The target is 4a-hydroxytetrahydrobiopterin dehydratase from a flowering plant (Mesangiospermae), or possibly one domain of it: MTEESANELISKVDGWTLVNEGGTSKIKRSWKVKSFTKGLEMFQLIADIAEAEGHHPDLHLVGWNNVTVEIWTHAAGGLTENDFILAAKINDLDLHHLLRKKVTA

The starting binder is a 119-residue nanobody, numbered sequentially rather than by an antibody scheme: QLQLVESGGGLVQPGGSLRLSCEASGFTLRNYYNGWYRQAPGKQRELVAFILRKGTTFYADSVKGRFTISRDNAKNTVYLQMNSLRPEDTAIYYCAAEAPGYNPGLTYWGKGTPVTVSS

Modelled complex:
């Protein structure tokens, strides 16, 4: 996938960022969950989508409530349209009950 | 009975246009992700265009700028407008409706509509 195509597609998936790690282009997004077990619930919802798609992200739960999801395509050595579609399907999940909310005055 | 029915395929010359339709019965398309896929002989089925419940669209690189996916919720129908057709677009085109959220993996497929682009 060209850099131009990736830059266009990232604008379609709110909250995801393009990163390059060791020459591999990926997209990632992070959330803060209410608890460790809510992070595991989030992973189960994401896993269900990933299994149905046959496309599996990297899932990170660090510091008990910090979730990061990374998506890329191993066979391509980088990004494909399917990475962005998986990100968009994750964004369409109703995650509000799992996430920490900040109430700002 | 839940089904998707594609129509609008056919034989067309290079540079021509076709509009595919996919009508759902027995369920409401707006509650699903909707997509068009295609499969050429001897090849794997590939994504062509995809539309989220919110209306955000995605396209394969090979069709960007030429194809447009849209949905008419009142008619329970998803469309694929195909312009500037090329011989490499020849395939059977399938409509899909994918369940979001708590029913992952539940996908309804149409039986396909063939498209041939040939001089």
């Amino acid at each position: 996938m060209t850099e131009e195509s990736a830059n266009e597609l990232i604008s379609k998936v709110d909250g995801w960022t393009l990163v390059n790690e060791g020459g591999t282009s990926k997209i990632k997004r992070s959330w803060k969950v209410k608890s460790f077990t809510k992070g595991l619930e989030m992973f189960q919802l994401i896993a269900d989508i990933a299994e149905a798609e046959g496309h599996h992200p990297d899932l990170h739960l660090v510091g008990w409530n910090n979730v990061t999801v990374e998506i890329w395509t191993h066979a391509a050595g980088g990004l494909t349209e399917n990475d962005f579609i998986l990100a968009a399907k994750i964004n369409d999940l109703d995650l509000h009950h799992l996430l920490r909310k900040k109430v700002t005055a | 009975q839940l089904q998707l029915v594609e129509s609008g395929g056919g034989l067309v010359q290079p540079g021509g246009s076709l509009r595919l339709s996919c009508e759902a019965s027995g369920f409401t398309l707006r509650n699903y992700y909707n997509g068009w896929y295609r499969q050429a002989p001897g090849k794997q089925r590939e994504l062509v265009a995809f539309i989220l419940r919110k209306g955000t669209t995605f396209y394969a690189d090979s069709v960007k700028g030429r194809f447009t996916i849209s949905r008419d919720n009142a008619k329970n129908t998803v469309y694929l407008q195909m312009n500037s057709l090329r011989p490499e677009d020849t395939a059977i085109y399938y409509c899909a409706a994918e369940a979001p959220g708590y029913n992952p993996g539940l996908t309804y497929w149409g039986k396909g509509t063939p498209v041939t682009v040939s001089s």

The site is mostly helical, with the target's nonpolar I49, F84, I85 and A88 lying among its charged K12, D48, E53, E81, K89 and D92. The nanobody's CDR2 lays F50, L52 and F58 against the nonpolar surface, Y33 of CDR1 meets target K89 and D92, and E98 of CDR3 pairs with that same lysine. Every structure and binding effect here is computed, not measured. Each candidate adds substitutions to the template, meaning the best design so far, and is compared with it.

R53I+Y102R ranks better than the starting design. In CDR2, R53 forms a salt bridge with target D92 and a hydrogen bond to its backbone, whereas I53 finds no lasting partner. In CDR3, Y102 rests against target L45, which R102 only grazes. Binder Y33 also stops packing against target D92. These are all losses, so the contacts do not explain the gain. Both substitutions enter the template.

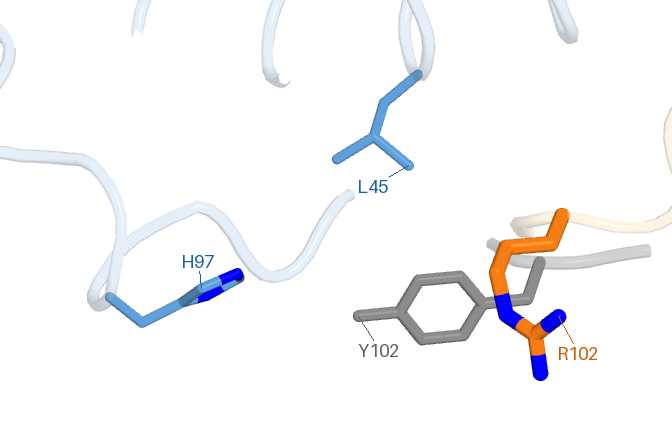
Y102R is shown near target L45 and H97, with the old side chain in gray, the new one in orange and target residues in blue. Only one of the repeated predictions is pictured each time, with dashes for its possible hydrogen bonds; some don't hold up in repeat predictions, and the text doesn't count them.

For Y33A+N103Y, the predicted effect is negative. The ring of Y33 lies against target K89, and the residue hydrogen bonds to target D92, while N103 in CDR3 has no stable contact. The candidate cannot be placed reliably on the target. Alanine has neither ring nor hydroxyl, which is a plausible cause, although the paired change prevents a firm assignment. Neither is kept.

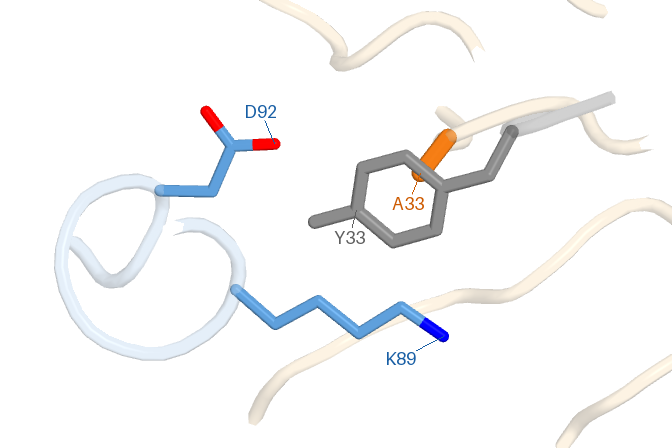
Y33A is shown with target K89 and D92.

G101Y+N103Y is predicted to be harmless, ranking about level with the template. G101 in CDR3 brushes target I49 and L93, and a tyrosine there packs against L93. Y103, like the asparagine before it, makes no sustained contact. Extra packing evidently need not improve a design, and the template stays unchanged.

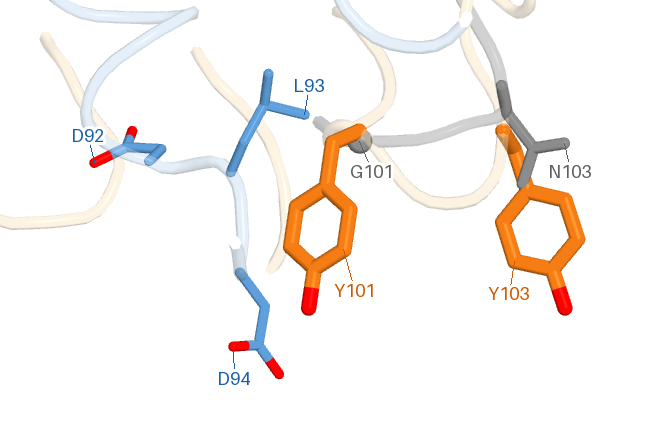
G101Y+N103Y is shown with target D92, L93 and D94.

L52I+R102Y+N103S is predicted to diminish binding. Leucine and isoleucine at binder position 52 both sit against target A88. Restoring Y102 does not restore its packing on target L45, and even the arginine's light touch disappears. Position 103 stays disengaged. Such small differences leave the decline largely unexplained, and the candidate is dropped.

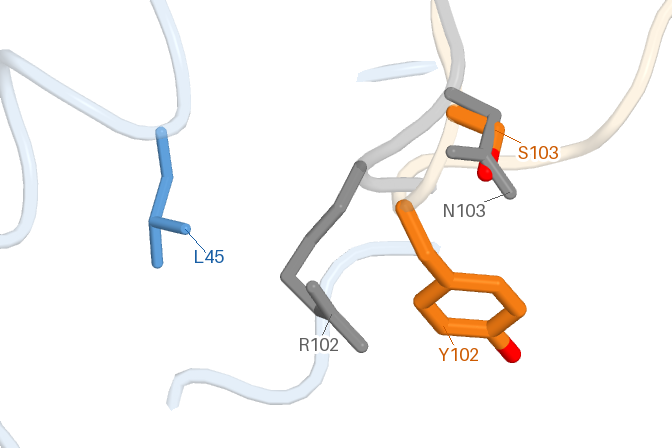
R102Y+N103S is shown with target L45.

F50I+L52Y ranks far worse. In the template, F50 covers target I85 and K89, and L52 covers target A88. The candidate has no trustworthy bound model from which to read new contacts. Shrinking one side chain while enlarging its neighbor may spoil the fit of CDR2 against the helix, but either change could be responsible. The template stands.

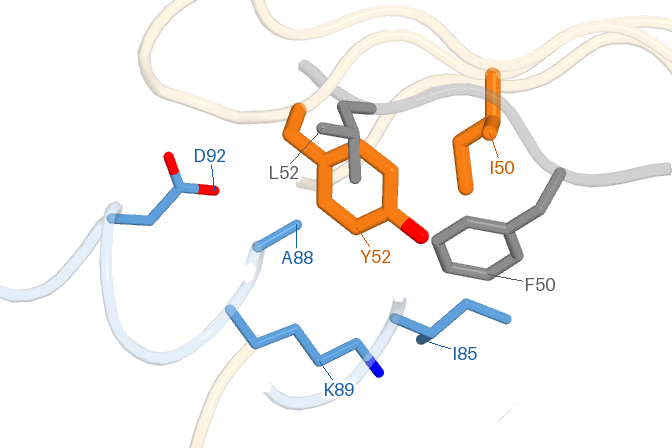
F50I+L52Y is shown with target I85, A88, K89 and D92.

The predicted effect of L52F+G101P+G105R is neutral. F52 extends the leucine's contact with target A88 to I85 and K89. P101 presses against target I49, D92 and L93, where glycine only skims the surface, and R105 in CDR3 grazes target A52 just as G105 does. An aromatic ring can thus be accommodated at position 52, at least in this combination, but the broader contact earns nothing and is not carried forward.

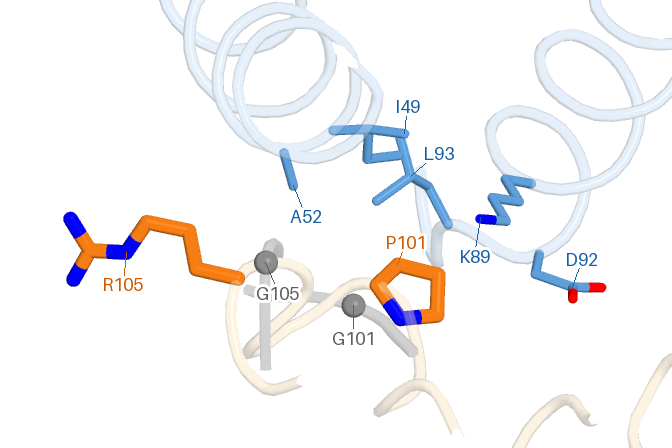
G101P+G105R is shown with target I49, A52, K89, D92 and L93.

Y59L+E98L is predicted to be very harmful. Y59 in CDR2 has only a glancing contact with target E81. E98 forms a salt bridge with target K89, though it also lies near the like-charged target E53. Leucine would remove both the repulsion and the attraction, and no dependable pose emerges. The attraction may matter more, but Y59L could contribute too. Both are discarded.

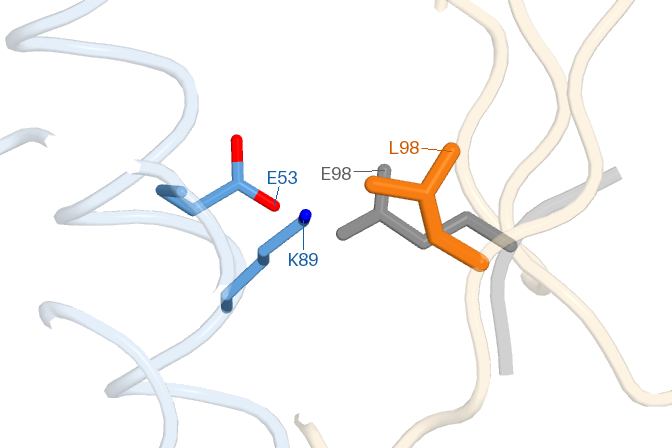
E98L is shown with target E53 and K89.

With Y33K+Y59N, the predicted effect is strongly negative. The binder has no well-defined position on the target. Lysine at 33 would put a positive charge beside target K89, in place of a ring that packs along that side chain and a hydroxyl suited to target D92. Y59N alters only a marginal contact with target E81, which makes Y33K the likelier cause. The template is retained.

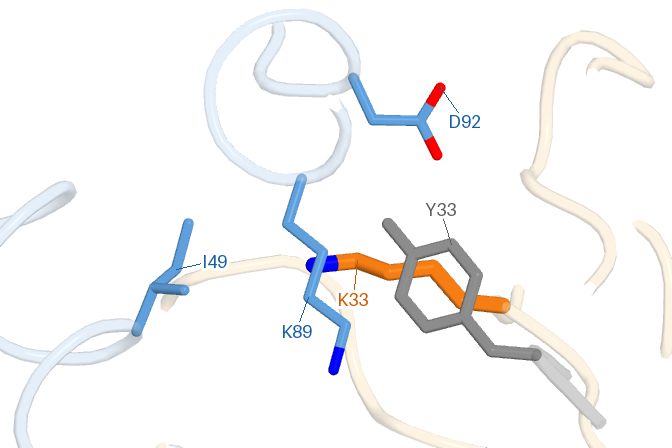
Y33K is shown with target I49, K89 and D92.

Y33F+E98D ranks far below the template. Both substitutions are conservative, yet the complex can no longer be modelled with confidence. Phenylalanine lacks the hydroxyl for a hydrogen bond to target D92, and aspartate keeps its charge but has one carbon less with which to reach target K89. Exact geometry may matter here, though the pair does not reveal at which position. Neither is adopted.

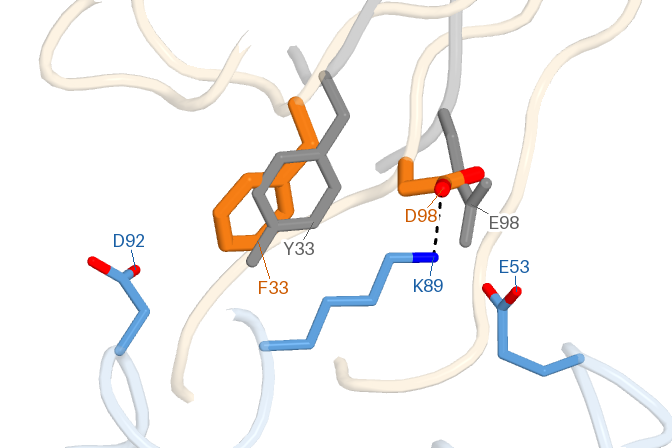
Y33F+E98D is shown with target E53, K89 and D92.

Y33D+Y59F is predicted to diminish binding sharply. No reliable pose is found. Aspartate at 33 might seem a good partner for target K89, but it gives up the ring's packing and would bring a negative charge near target D92. That looks more disruptive than removing a hydroxyl from Y59, which scarcely reaches target E81. The candidate is set aside.

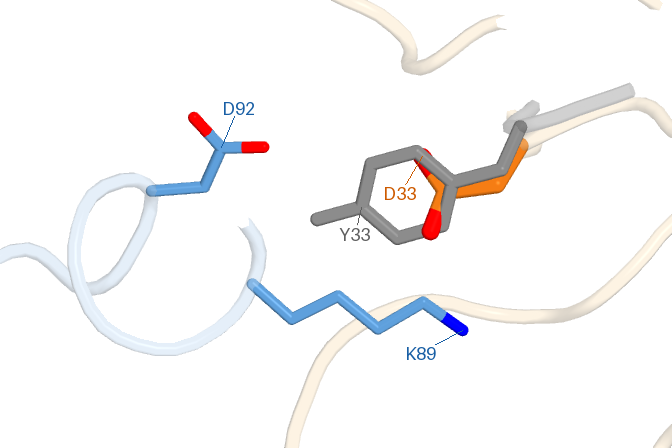
Y33D is shown with target K89 and D92.

E98H+R102Y also ranks far worse, and its placement is uncertain. Histidine is mostly neutral and cannot replace the glutamate's salt bridge with target K89. R102 has only a faint contact with target L45, and the starting design docks with tyrosine there, so suspicion falls mainly on E98H. The template keeps E98 and R102.

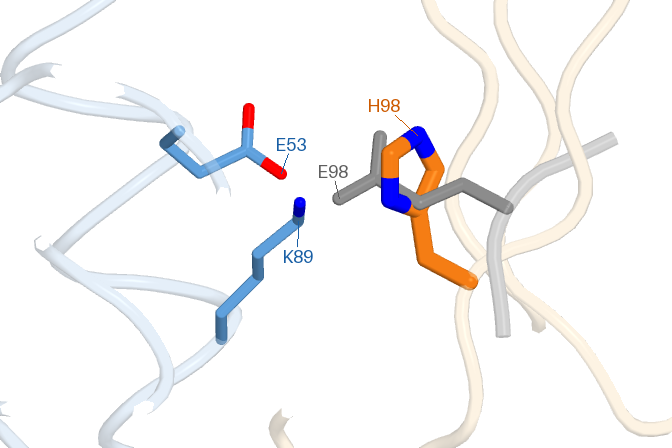
E98H is shown with target E53 and K89.

The predicted effect of F58V+E98F+G105M is severely negative. F58 in CDR2 spans target L9, K12, F84 and I85, a patch that valine is probably too small to cover. E98F removes the charge that pairs with target K89, and G105M adds bulk where glycine just meets target A52. Without a credible bound structure or separate variants, the damage cannot be apportioned. All three are left behind.

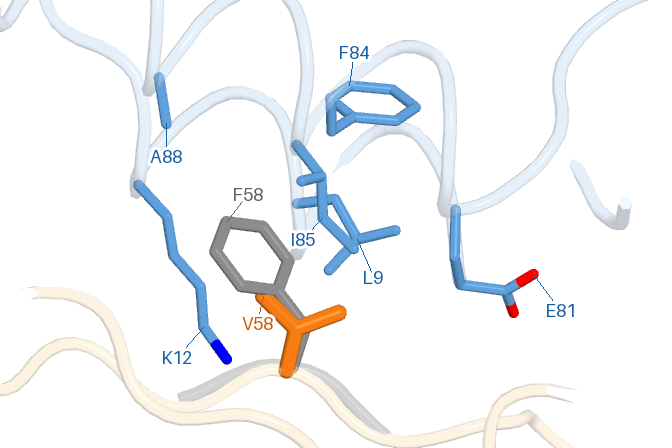
F58V, with the variant laid onto the earlier design's pose, is shown with target L9, K12, E81, F84, I85 and A88.

Y33D+E98D is predicted to be highly harmful, and yields no convincing pose. It replaces the tyrosine that meets target K89 and D92 and shortens the glutamate that pairs with K89. Target E53 and D92 lie near that lysine, so short acidic side chains may meet repulsion without reaching it well. The template is unchanged.

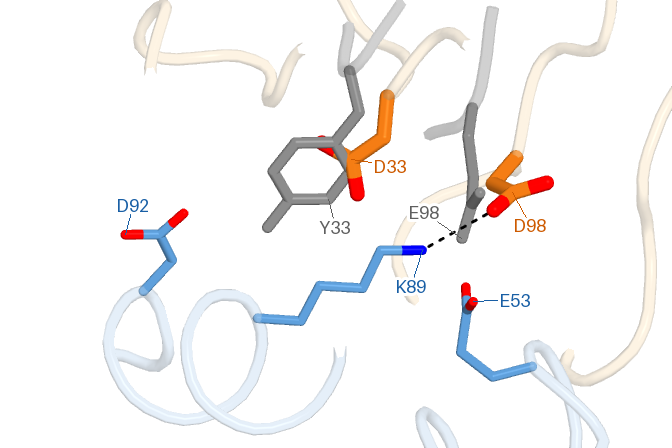
Y33D+E98D is shown with target E53, K89 and D92.

Y59N+N103Y+G105K is predicted to boost binding. The pose shifts, and Y103 packs against target D48, E51 and A52, where asparagine has no regular partner. K105 turns the glycine's slight touch on target A52 into packing and forms a salt bridge with target E53, although it also approaches the like-charged target K89. N59 grazes target E81 as the tyrosine does.

Elsewhere, binder Y33 trades its hydrogen bond to target D92 for packing, and L52 gains target K89 and D92, while F50 loses its packing on target I85 and P104 on target D48. N103Y brings no gain when paired with G101Y, so its new contacts probably depend on the shifted pose, perhaps steadied by K105. No single substitution can claim the credit, and all three join the template.

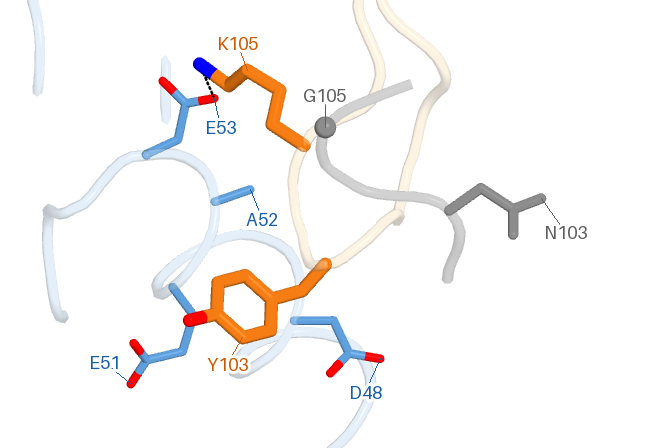
N103Y+G105K, with the old binder laid onto the new pose, is shown with target D48, E51, A52 and E53.

F50L+T107I ranks far better than this new template. F50 lies against target K89, whereas L50 only brushes target I85, and position 107 in CDR3 has no persistent contact as either residue. Binder Y33 and L52 lose their packing on target D92, as does Y103 on target D48. The contacts do not account for so large a gain. A smaller side chain at 50 might let the binder settle, or I107 might influence the shape of CDR3, but both ideas are conjecture. The pair is carried forward.

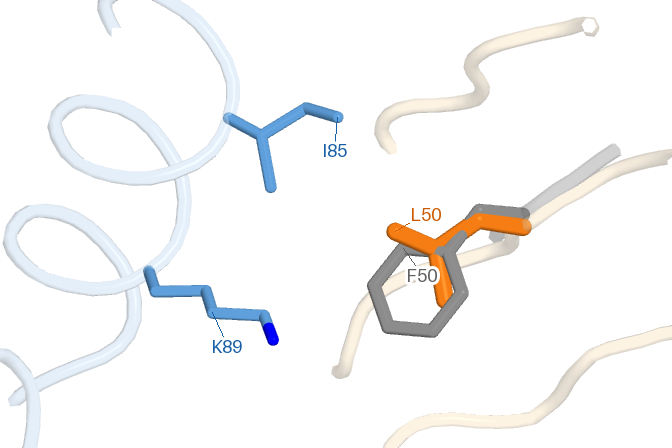
F50L is shown with target I85 and K89.

R30S+Y33A+L52T is predicted to be harmful. Position 30 in CDR1 has no stable contact before or after. A33 loses the tyrosine's packing on target K89, and T52 merely skims target A88 and D92, where leucine sits against A88 and K89. Binder Y103 gains packing on target D48 and A52, which apparently does not compensate for the smaller side chains at 33 and 52. The candidate is rejected.

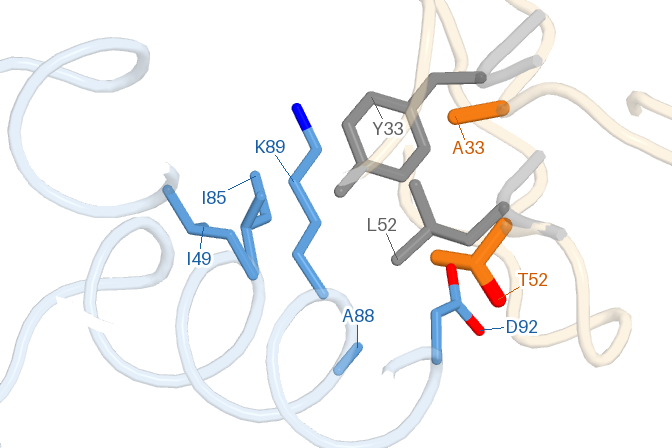
Y33A+L52T is shown with target I49, I85, A88, K89 and D92.

The best design overall carries F50L+R53I+Y59N+Y102R+N103Y+G105K+T107I, ranks far better than the start and has a confidently predicted interface: QLQLVESGGGLVQPGGSLRLSCEASGFTLRNYYNGWYRQAPGKQRELVALILIKGTTFNADSVKGRFTISRDNAKNTVYLQMNSLRPEDTAIYYCAAEAPGRYPKLIYWGKGTPVTVSS

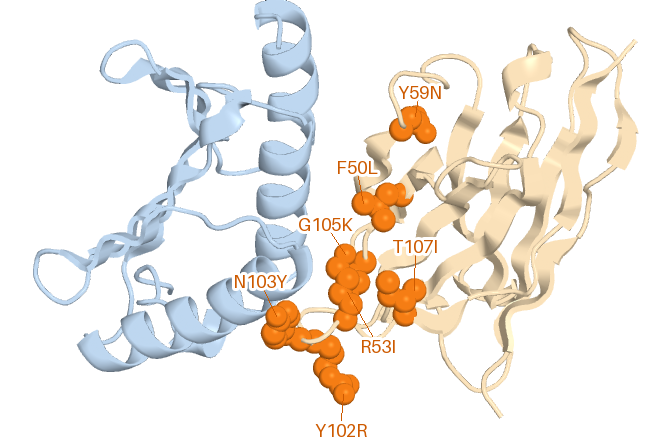
The whole final complex is shown with the target in pale blue, the binder in pale orange and side chains that differ from the start as orange spheres.

Against this target, the predictions favor a binder that covers the helix from E81 to D92 with substantial nonpolar side chains. In the final model, aromatic F58 lies across target L9, E81, F84, I85 and A88, L52 meets target A88 and K89, and Y33 rests on K89. CDR2 adds backbone hydrogen bonds from T57 to target K12 and from I53 and K54 to target D92, with K54 also engaging target N91. On the helix bearing target E51, A52 and E53, the favored combination is a tyrosine at binder position 103 and a lysine at 105 that pairs with E53. Leucine at 50 with isoleucine at 107 is favored too, for reasons the contacts leave open.

The predictions argue for keeping Y33 and E98, since every candidate that alters either ranks worse. Neither is ever changed alone, however, and the final model lacks both the Y33 hydrogen bond and the E98 salt bridge, so those bonds cannot be the whole explanation. The changes to avoid are combinations that put a small or charged residue at 33, shorten or neutralize E98, or trim the nonpolar side chains at 52 and 58.